Binder edits against a YfiR family protein

An arginine set among leucines, a phenylalanine and a tyrosine marked the largely helical site studied here, on a YfiR family protein from Desulfovibrio aminophilus. The binder was a 65-residue helical miniprotein. Every statement about binding rests on a computed assessment of the interface, and neither structures nor outcomes were measured.

Target sequence: MGFLNKARALLPLVILAVCLWPGAREARGGAELAASGDQLCALFVTRIVKYVSWPASIQGGSGTPVAVAATDARAIRPHFAAVPPPPEILLEQWPAPGCRILLLNGTPPREAAAIIERLKDSPVLTIGYGLEQRPSGLMVNLRESDGRLSLEINPRAALRAGITISSRLLQLARILDDAE

Starting binder: MFKGLAGLSPEQKWMALKFEHMYDYDDFMEKAKNEEERKKIEKMFSKLYDLFYEAYQEWKKEEEQ

Predicted starting complex, target first:
């Protein structure tokens, strides 16, 4: 009885499986997203929060929305709106003081590098998506290459900013060696 | 939510399924009250993993055709 009453928490996984099931053919239409990974990106950014720890001084309480800044918030906002909570995401256009996550989506290489250098070791989790060149010091990168989407993580860069990334998440990622 | 994933390669879809599977597994285990519930969760998610792996194989097969 009690276990089955909690089975509703499987709804996101069931929806994902149904939407991706090959026999459905429901997504062949011309409304396939203009940028094939944007929704996957929004999903990863939203879900990654469970596996990341910020310093206690800025770690929000349970149920507190997570502040995310994006270098191109307009481009990604509809995809974040489609991701069911928890957690709730507050998406803002960069620059946004007090954000816990900065998404560098489609950011030109020189701008991305400058932003990372300006942040230095600030406790902001930096996530790249759609970057032409991965800047040195980026903590998390969503790489799209040859029909593959992979998660790349530099845990030492995160640790220098006081951010700890769970070994659970690291097991799904390619570990980047710090170029330093 | 996941409607935008349909245009992705089989490997991208498989990565999304693995990540969400891990996320939901961890959520269920955090809420488990005793060892009996944990065993049920393990059995259920093991079966889900196998199902998702079969789906992944089908996606690869369809792409090659």
């Amino acid at each position: 009885m009690g276990f089955l009453n909690k089975a509703r928490a499987l709804l996101p996984l069931v929806i994902l499986a149904v939407c991706l099931w090959p026999g459905a053919r429901e997504a062949r239409g011309g409304a396939e997203l203009a940028a094939s990974g944007d929704q996957l990106c929004a999903l990863f950014v939203t879900r990654i929060v469970k596996y990341v720890s910020w310093p206690a001084s800025i770690q929000g309480g349970s149920g507190t929305p997570v502040a995310v800044a994006a270098t191109d918030a307009r481009a990604i906002r509809p995809h974040f709106a489609a991701v069911p909570p928890p957690p709730e995401i507050l998406l803002e256009q960069w620059p946004a003081p007090g954000c816990r996550i900065l998404l560098l989506n489609g950011t030109p290489p020189r701008e991305a590098a400058a932003i990372i250098e300006r942040l230095k070791d600030s406790p902001v989790l930096t996530i790249g998506y759609g970057l032409e060149q991965r800047p040195s010091g980026l903590m998390v990168n969503l790489r799209e290459s040859d029909g593959r989407l992979s998660l790349e993580i530099n845990p030492r860069a995160a640790l220098r900013a006081g951010i700890t990334i769970s070994s659970r998440l690291l097991q799904l990622a390619r570990i980047l060696d710090d170029a330093e | 939510m996941f409607k935008g994933l349909a245009g992705l390669s089989p490997e991208q879809k498989w990565m999304a399924l693995k990540f969400e599977h891990m996320y939901d597994y961890d959520d269920f285990m955090e809420k488990a009250k005793n060892e009996e519930e944990r065993k049920k969760i393990e059995k259920m998610f093991s079966k889900l993993y196998d199902l998702f792996y079969e789906a992944y194989q089908e996606w690869k097969k369809e792409e090659e055709q």

Each design was made from the running best, initially the starting binder, and compared with it. Edited residues belong to the binder, and the residues they touch belong to the target.

(1) Leu17→Met and Tyr25→Phe altered the binder's second helix, where Leu17 lay against target Leu16 and Leu20 and Tyr25 grazed Arg168. The pair was predicted to be tolerated, without benefit, and was not kept. Although the binder shifted, both new residues retained the old partners, as might be expected of such conservative substitutions.

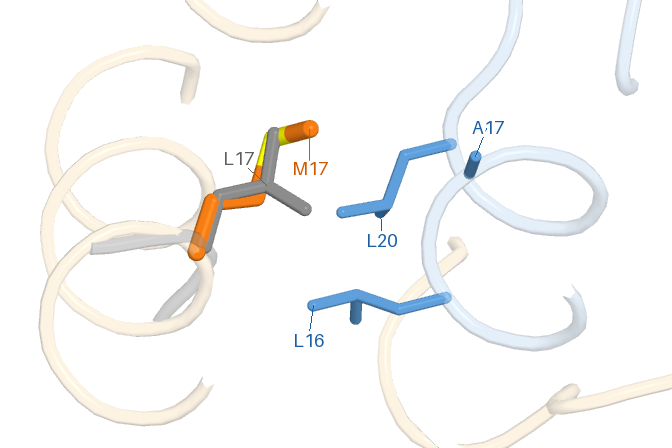
Leu17→Met near target Leu16, Ala17 and Leu20, with the old side chain gray, the new one orange and target residues blue. In every panel, a dashed line is a polar contact in that particular model; only those that persist from model to model count as bonds in the text.

(2) Lys33→Glu changed a loop residue with no steady partner, and Leu48→Tyr a third-helix residue that brushed target Leu13. The predicted effect was neutral, and the running best stood. Tyr48 reached target Leu10 and Glu33 just met Lys6, apparently adding little on balance.

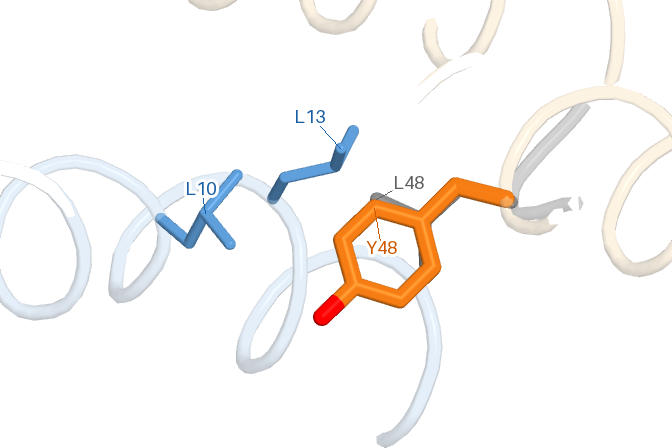
Leu48→Tyr beside target Leu10 and Leu13.

(3) Phe2→Leu replaced an N-terminal ring resting on target Ile15 and Cys19, while Met22→Gln replaced a second-helix side chain lodged against Tyr51, Arg168 and Leu172. A predicted loss followed, and the edits were dropped. The binder could not be placed reliably. Either the smaller side chain at position 2 or the polar amide at 22 may have weakened a hydrophobic contact.

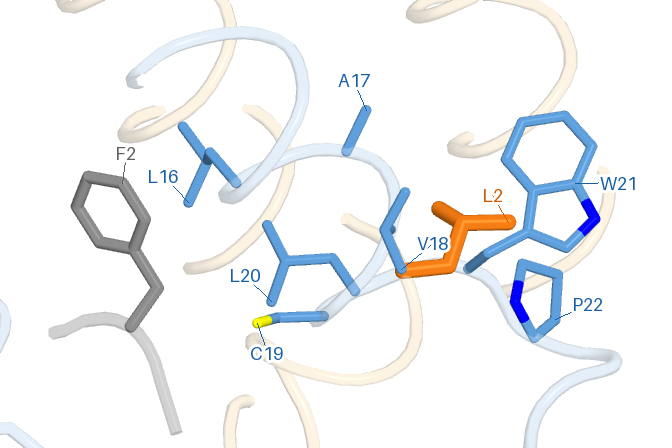
Phe2→Leu, superimposed on the earlier pose, near target residues Leu16 to Pro22.

(4) Met22→Arg was combined with Asp24→Ala, Glu37→Asp and Ala55→Glu. Met22 contacted target Tyr51, Arg168 and Leu172, and Ala55 contacted Trp21; Asp24 only skimmed Ala9 and Leu13, and Glu37 skimmed Phe3 and Lys6. The set was predicted to destabilize the complex and was discarded. No dependable pose emerged. A positive charge beside target Arg168 was one plausible cause, and a carboxylate against Trp21 another.

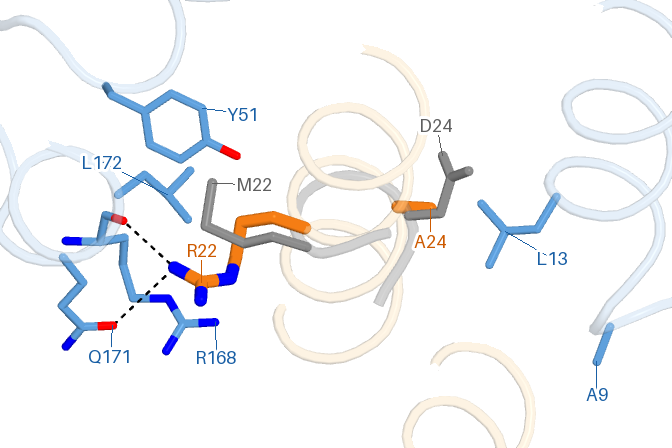
Met22→Arg and Asp24→Ala with target Ala9, Leu13, Tyr51, Arg168 and Leu172.

(5) Gln12→Met removed a second-helix amide that hydrogen-bonded to target Glu144 and touched Leu149. Trp59→Met removed a third-helix ring that lay on Leu20 and Pro22 and bonded to the Leu20 backbone. The predicted effect was positive, and this design became the running best. Met12 spread across target Glu144, Gly147, Arg148 and Leu149, whereas Met59 kept only Pro22. Binder Leu5 also gained contact with target Gln39. Broader packing may have outweighed the lost hydrogen bonds, although neither edit was tested alone.

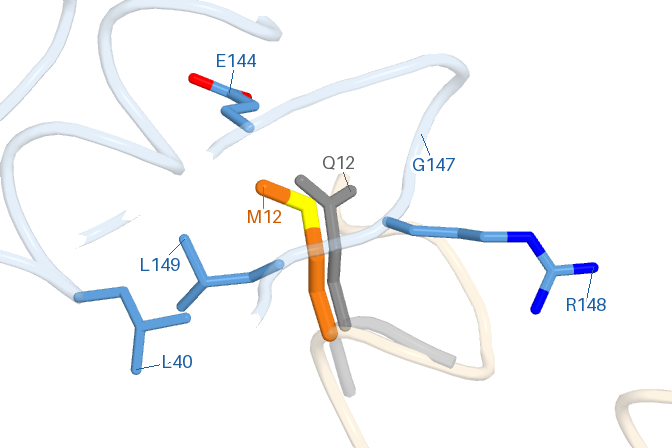
Gln12→Met among target Leu40, Glu144, Gly147, Arg148 and Leu149.

(6) Phe19→Met and Phe52→Leu exchanged two aromatic residues, the first in the second helix against target Phe44, Arg47, Leu169 and Leu172, the second in the third helix against Leu13 and Ala17. Together they were predicted to stabilize the complex, and both were carried forward. Met19 kept its partners except Leu169, and Leu52 made only faint contact. Binder Glu20 moved from target Leu13 onto Leu43 and Arg47, and binder Leu8 reached Leu40. Smaller side chains perhaps let the neighbours settle better.

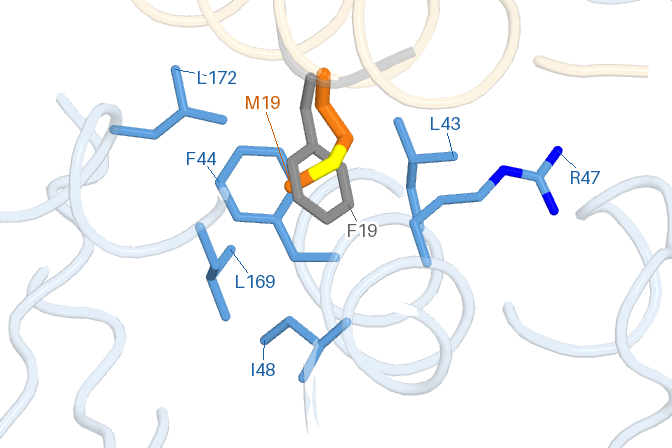
Phe19→Met with target Leu43, Phe44, Arg47, Leu169 and Leu172.

(7) Gly7→Asn altered a first-helix residue that grazed target Ser36, and Ala16→Gly a second-helix residue in light contact with Leu16, Leu40, Leu43 and Phe44. The pair was predicted to be severely damaging and was rejected. Asn7 brushed target Gly147, and Gly16 no longer reached Leu43. These small changes hardly explained the result, but glycine favors helices poorly and may also have left a gap against this hydrophobic surface.

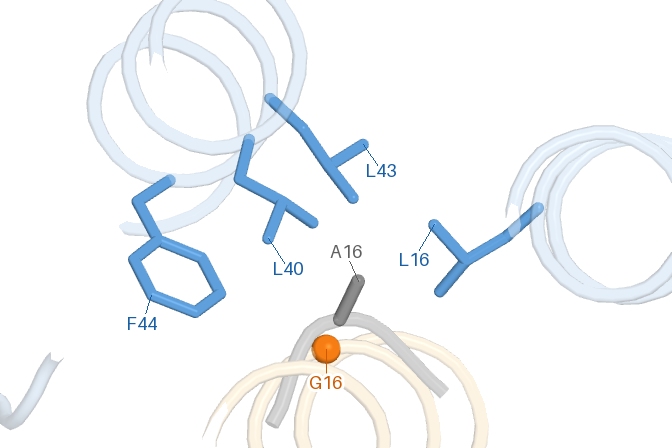
Ala16→Gly facing target Leu16, Leu40, Leu43 and Phe44.

(8) Ser9→Pro, Glu30→Asp and Met44→Glu came together. Ser9, in the loop before the second helix, touched target Gly147 and hydrogen-bonded to its backbone; Glu30 was in slight contact with Lys50; Met44 rested on Phe3 and Leu10. The result was a predicted gain, and all three edits entered the running best. Pro9 stayed against target Gly147, Asp30 formed a salt bridge with Lys50, and Glu44 retained only Phe3. The charge pair or a stiffer loop could have compensated for the lost contacts.

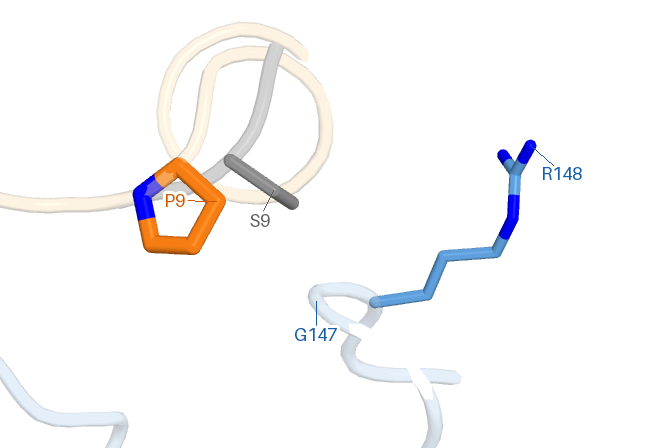
Ser9→Pro beside target Gly147 and Arg148.

(9) Met1→His, Met12→Ile and Lys13→Ala replaced residues that respectively touched target Pro84, covered Leu40, Glu144, Gly147 and Arg148, and grazed Leu20. The predicted effect was strongly negative, so none was retained. The binder shifted, His1 and Ala13 had no steady partners, and Ile12 traded target Glu144 for Leu149. Binder Phe2 and Leu5 also lost their hold on Pro84 and Gln39, suggesting a loosened N-terminal segment. Branched isoleucine may also have fitted less well than flexible methionine.

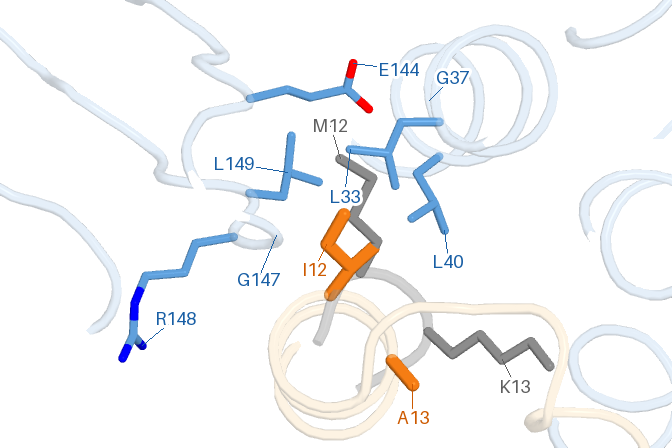
Met12→Ile and Lys13→Ala, with target Leu40, Glu144, Gly147, Arg148 and Leu149.

(10) Glu20→Trp removed a second-helix residue that lay against target Leu43 and Arg47 and formed a salt bridge with the latter. Glu62→Met removed one near the C-terminus that touched Pro22 and bonded to the Gly23 backbone. A large predicted loss left the running best unchanged. In the shifted pose Trp20 scarcely met target Leu43, Met62 had no steady contact, and binder Tyr23 lost its hydrogen bond to the Pro86 backbone. Leaving Arg47 without its acidic partner probably contributed.

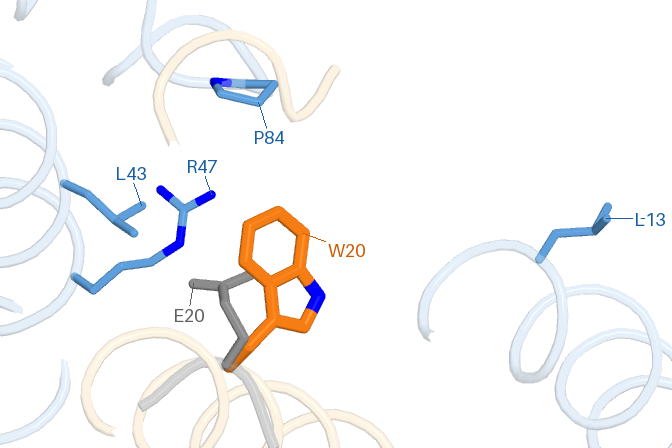
Glu20→Trp near target Leu13, Leu43, Arg47 and Pro84.

(11) Pro9→Lys, Lys31→Glu and Glu62→Leu were made next. Pro9 rested on target Gly147, Lys31 brushed Lys6, and Glu62 engaged Pro22 and the Gly23 backbone. The combination was predicted to be damaging and was set aside. Lys9 still touched target Gly147, Glu31 lay against Lys6, and Leu62 kept Pro22 but could not make the hydrogen bond. That bond, also missing in design 10, or the rigidity of proline may have mattered.

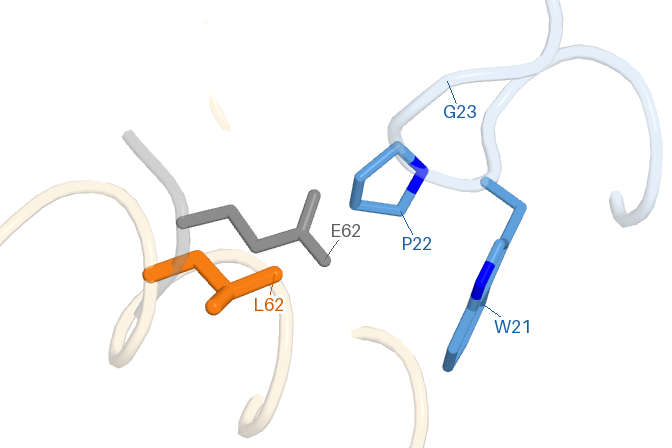
Glu62→Leu beside target Trp21, Pro22 and Gly23.

(12) Asp24→Phe and Ala55→Gln enlarged residues that touched target Leu10 and Trp21, respectively. The edits were predicted to be tolerated but brought no advantage and were not adopted. The pose moved, with Phe24 reaching target Arg47 and Gln55 finding no steady partner. New packing may have offset losses that included the bond from binder Tyr23 to target Pro86.

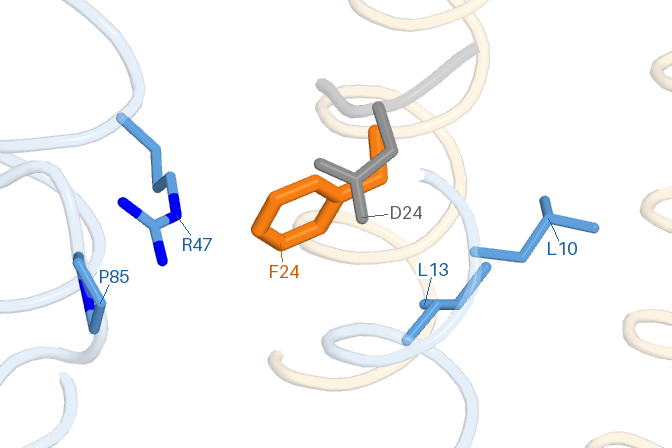
Asp24→Phe with target Leu10, Leu13, Arg47 and Pro85.

(13) Leu8→Lys, Lys13→Tyr, Met19→Leu and Met59→Leu were introduced at once. Leu8 contacted target Ser36, Lys13 skimmed Leu20, Met19 lay on Phe44, Arg47 and Leu172, and Met59 by now had no steady partner. The set was predicted to destabilize the complex greatly and was abandoned. Its placement was too uncertain to assign contacts. Charge at position 8 or branching at 19 might have disturbed the packing.

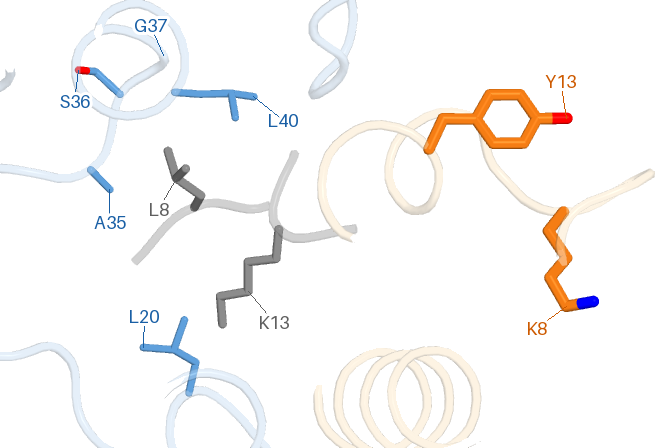
Lys13→Tyr and Leu8→Lys, superimposed on the earlier pose, near target Leu20, Ser36 and Leu40.

(14) Met1→His and Ala16→Gly were tried again, with Met12→Leu and Met19→Arg. Met1 touched target Pro84, and Ala16 grazed Leu40 and Leu43. Met12 covered Leu40, Glu144, Gly147 and Arg148, while Met19 met Phe44, Arg47 and Leu172. The predicted effect was sharply negative, and the running best remained. No trustworthy pose was obtained. Arg19 would have brought a positive charge into a hydrophobic patch beside target Arg47, but both repeated edits had already accompanied large predicted losses.

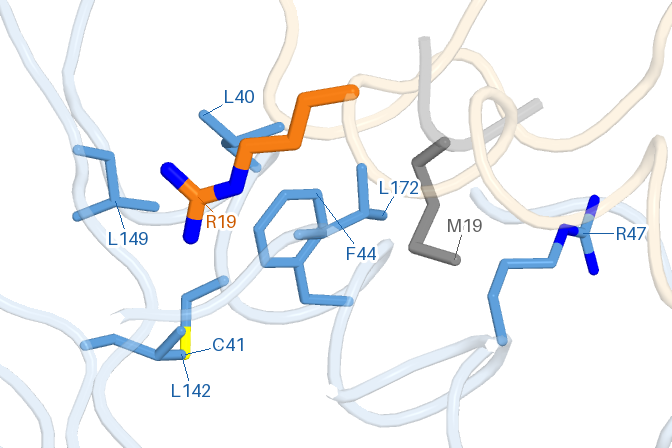
Met19→Arg, superimposed on the earlier pose, among target Leu40, Phe44, Arg47, Leu149 and Leu172.

(15) Met19→Trp, Met22→Leu and Asp24→Val all fell in the second helix. Met19 contacted target Phe44, Arg47 and Leu172; Met22 contacted Tyr51, Arg168 and Leu172; Asp24 contacted Leu10. This design gave a predicted loss and was not pursued. Trp19 additionally reached target Leu43, Tyr51 and Leu169, Leu22 lost Leu172, and Val24 kept Leu10. Binder Met15 and Glu20 ceased to pack against Phe44 and Arg47, respectively, so the large ring may have gained its contacts at its neighbours' expense.

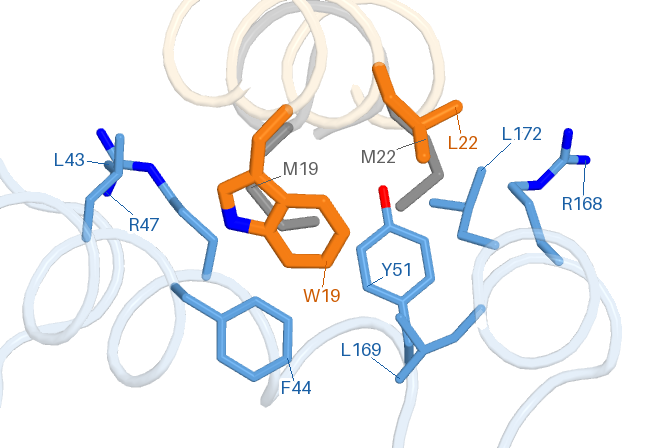
Met19→Trp and Met22→Leu with target Phe44, Arg47, Tyr51, Arg168 and Leu172.

(16) Met22→Arg again replaced the side chain against target Tyr51, Arg168 and Leu172, while Met59→Trp restored the original ring where methionine had no steady contact. The pair was predicted to be highly damaging and was discarded. Trp59 recovered target Leu20, Pro22 and its backbone hydrogen bond. Arg22 bonded to Gln171 but left Tyr51 and Leu172 and remained beside the like-charged Arg168. That made it the likelier cause, consistent with the predicted loss in every design that replaced Met22.

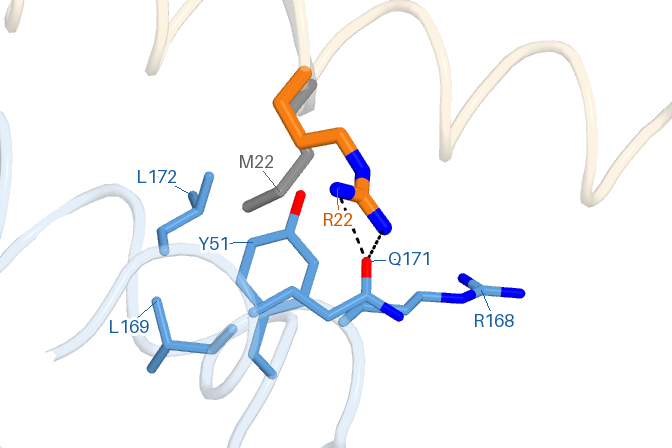
Met22→Arg near target Tyr51, Arg168, Gln171 and Leu172.

(17) Glu11→Pro removed a salt bridge and packing with target Arg148 at the start of the second helix. Tyr23→Glu removed a ring that lay along Arg47, Lys50 and Tyr51 and hydrogen-bonded to the Pro86 backbone. The design showed a large predicted loss and was rejected. The model could not position it with confidence. Glutamate, though complementary in charge, probably could not replace the ring's surface and reach, and proline may have distorted the helix.

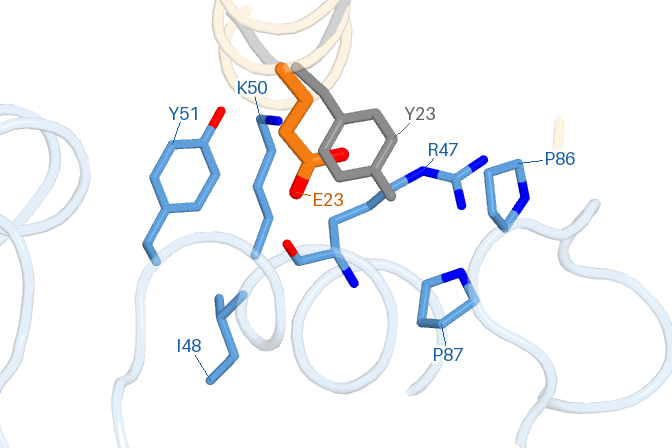
Tyr23→Glu, superimposed on the earlier pose, with target Arg47, Lys50, Tyr51 and Pro86.

(18) Gly4→Gln and Gly7→Asn in the first helix were joined by Glu11→Gln and Asp27→Met in the second. Gly4 had skimmed target Leu33, Ala35 and Gln39, and Gly7 had skimmed Ala35; Glu11 formed a salt bridge with Arg148, and Asp27 brushed Lys50. The set was predicted to be advantageous and became the running best. Gln4 made backbone hydrogen bonds with target Ser36 and Gln39 and also bonded to His79, while Asn7 bonded to Glu32. Gln11 stayed on Arg148 and bonded to the Leu149 backbone, and Met27 packed against Lys50. The new bonds plausibly anchored the first helix, though credit could not be divided. The presence of Asn7 here pointed to Gly16 as the likelier problem in design 7.

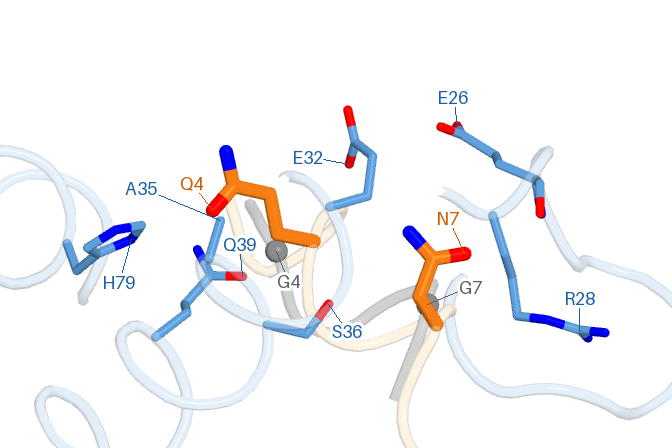
Gly4→Gln and Gly7→Asn with target Glu32, Ser36, Gln39 and His79.

Design 18 was the best overall, combining its own edits with those of designs 5, 6 and 8. Its interface was modelled with confidence, and it showed a large predicted gain over the starting binder.

Final binder: MFKQLANLPPQMKWMALKMEHMYDYDMFMDKAKNEEERKKIEKEFSKLYDLLYEAYQEMKKEEEQ

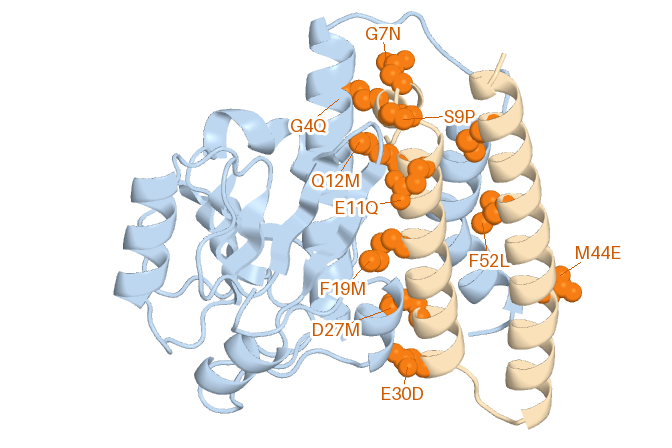
The final complex, with the target pale blue, the binder pale orange and side chains differing from the start as orange spheres.

The predictions favored an interface carried by the binder's second helix, although the grouped edits make each positional preference an inference. Flexible, unbranched methionine suited binder position 12 against target Leu40 and the Glu144–Leu149 region, position 19 against Phe44 and Arg47, and position 22 against Tyr51, Arg168 and Leu172. Around these, the models favored binder Glu20 paired with target Arg47, Tyr23 lying along Arg47 and Lys50, and acidic residues at 26 and 30 facing Arg168 and Lys50. Toward the N-terminus they favored amides at 4, 7 and 11 for hydrogen bonding, and proline at 9.

The predictions argued against arginine at 19 or 22, tryptophan at 19 or 20, branched side chains at 12, 19 or 22, glycine at 16, and removal of the Tyr23 ring or Glu62. Additional contacts were not sufficient in themselves: the favored side chains appeared to fill their own sites while leaving room for their neighbours.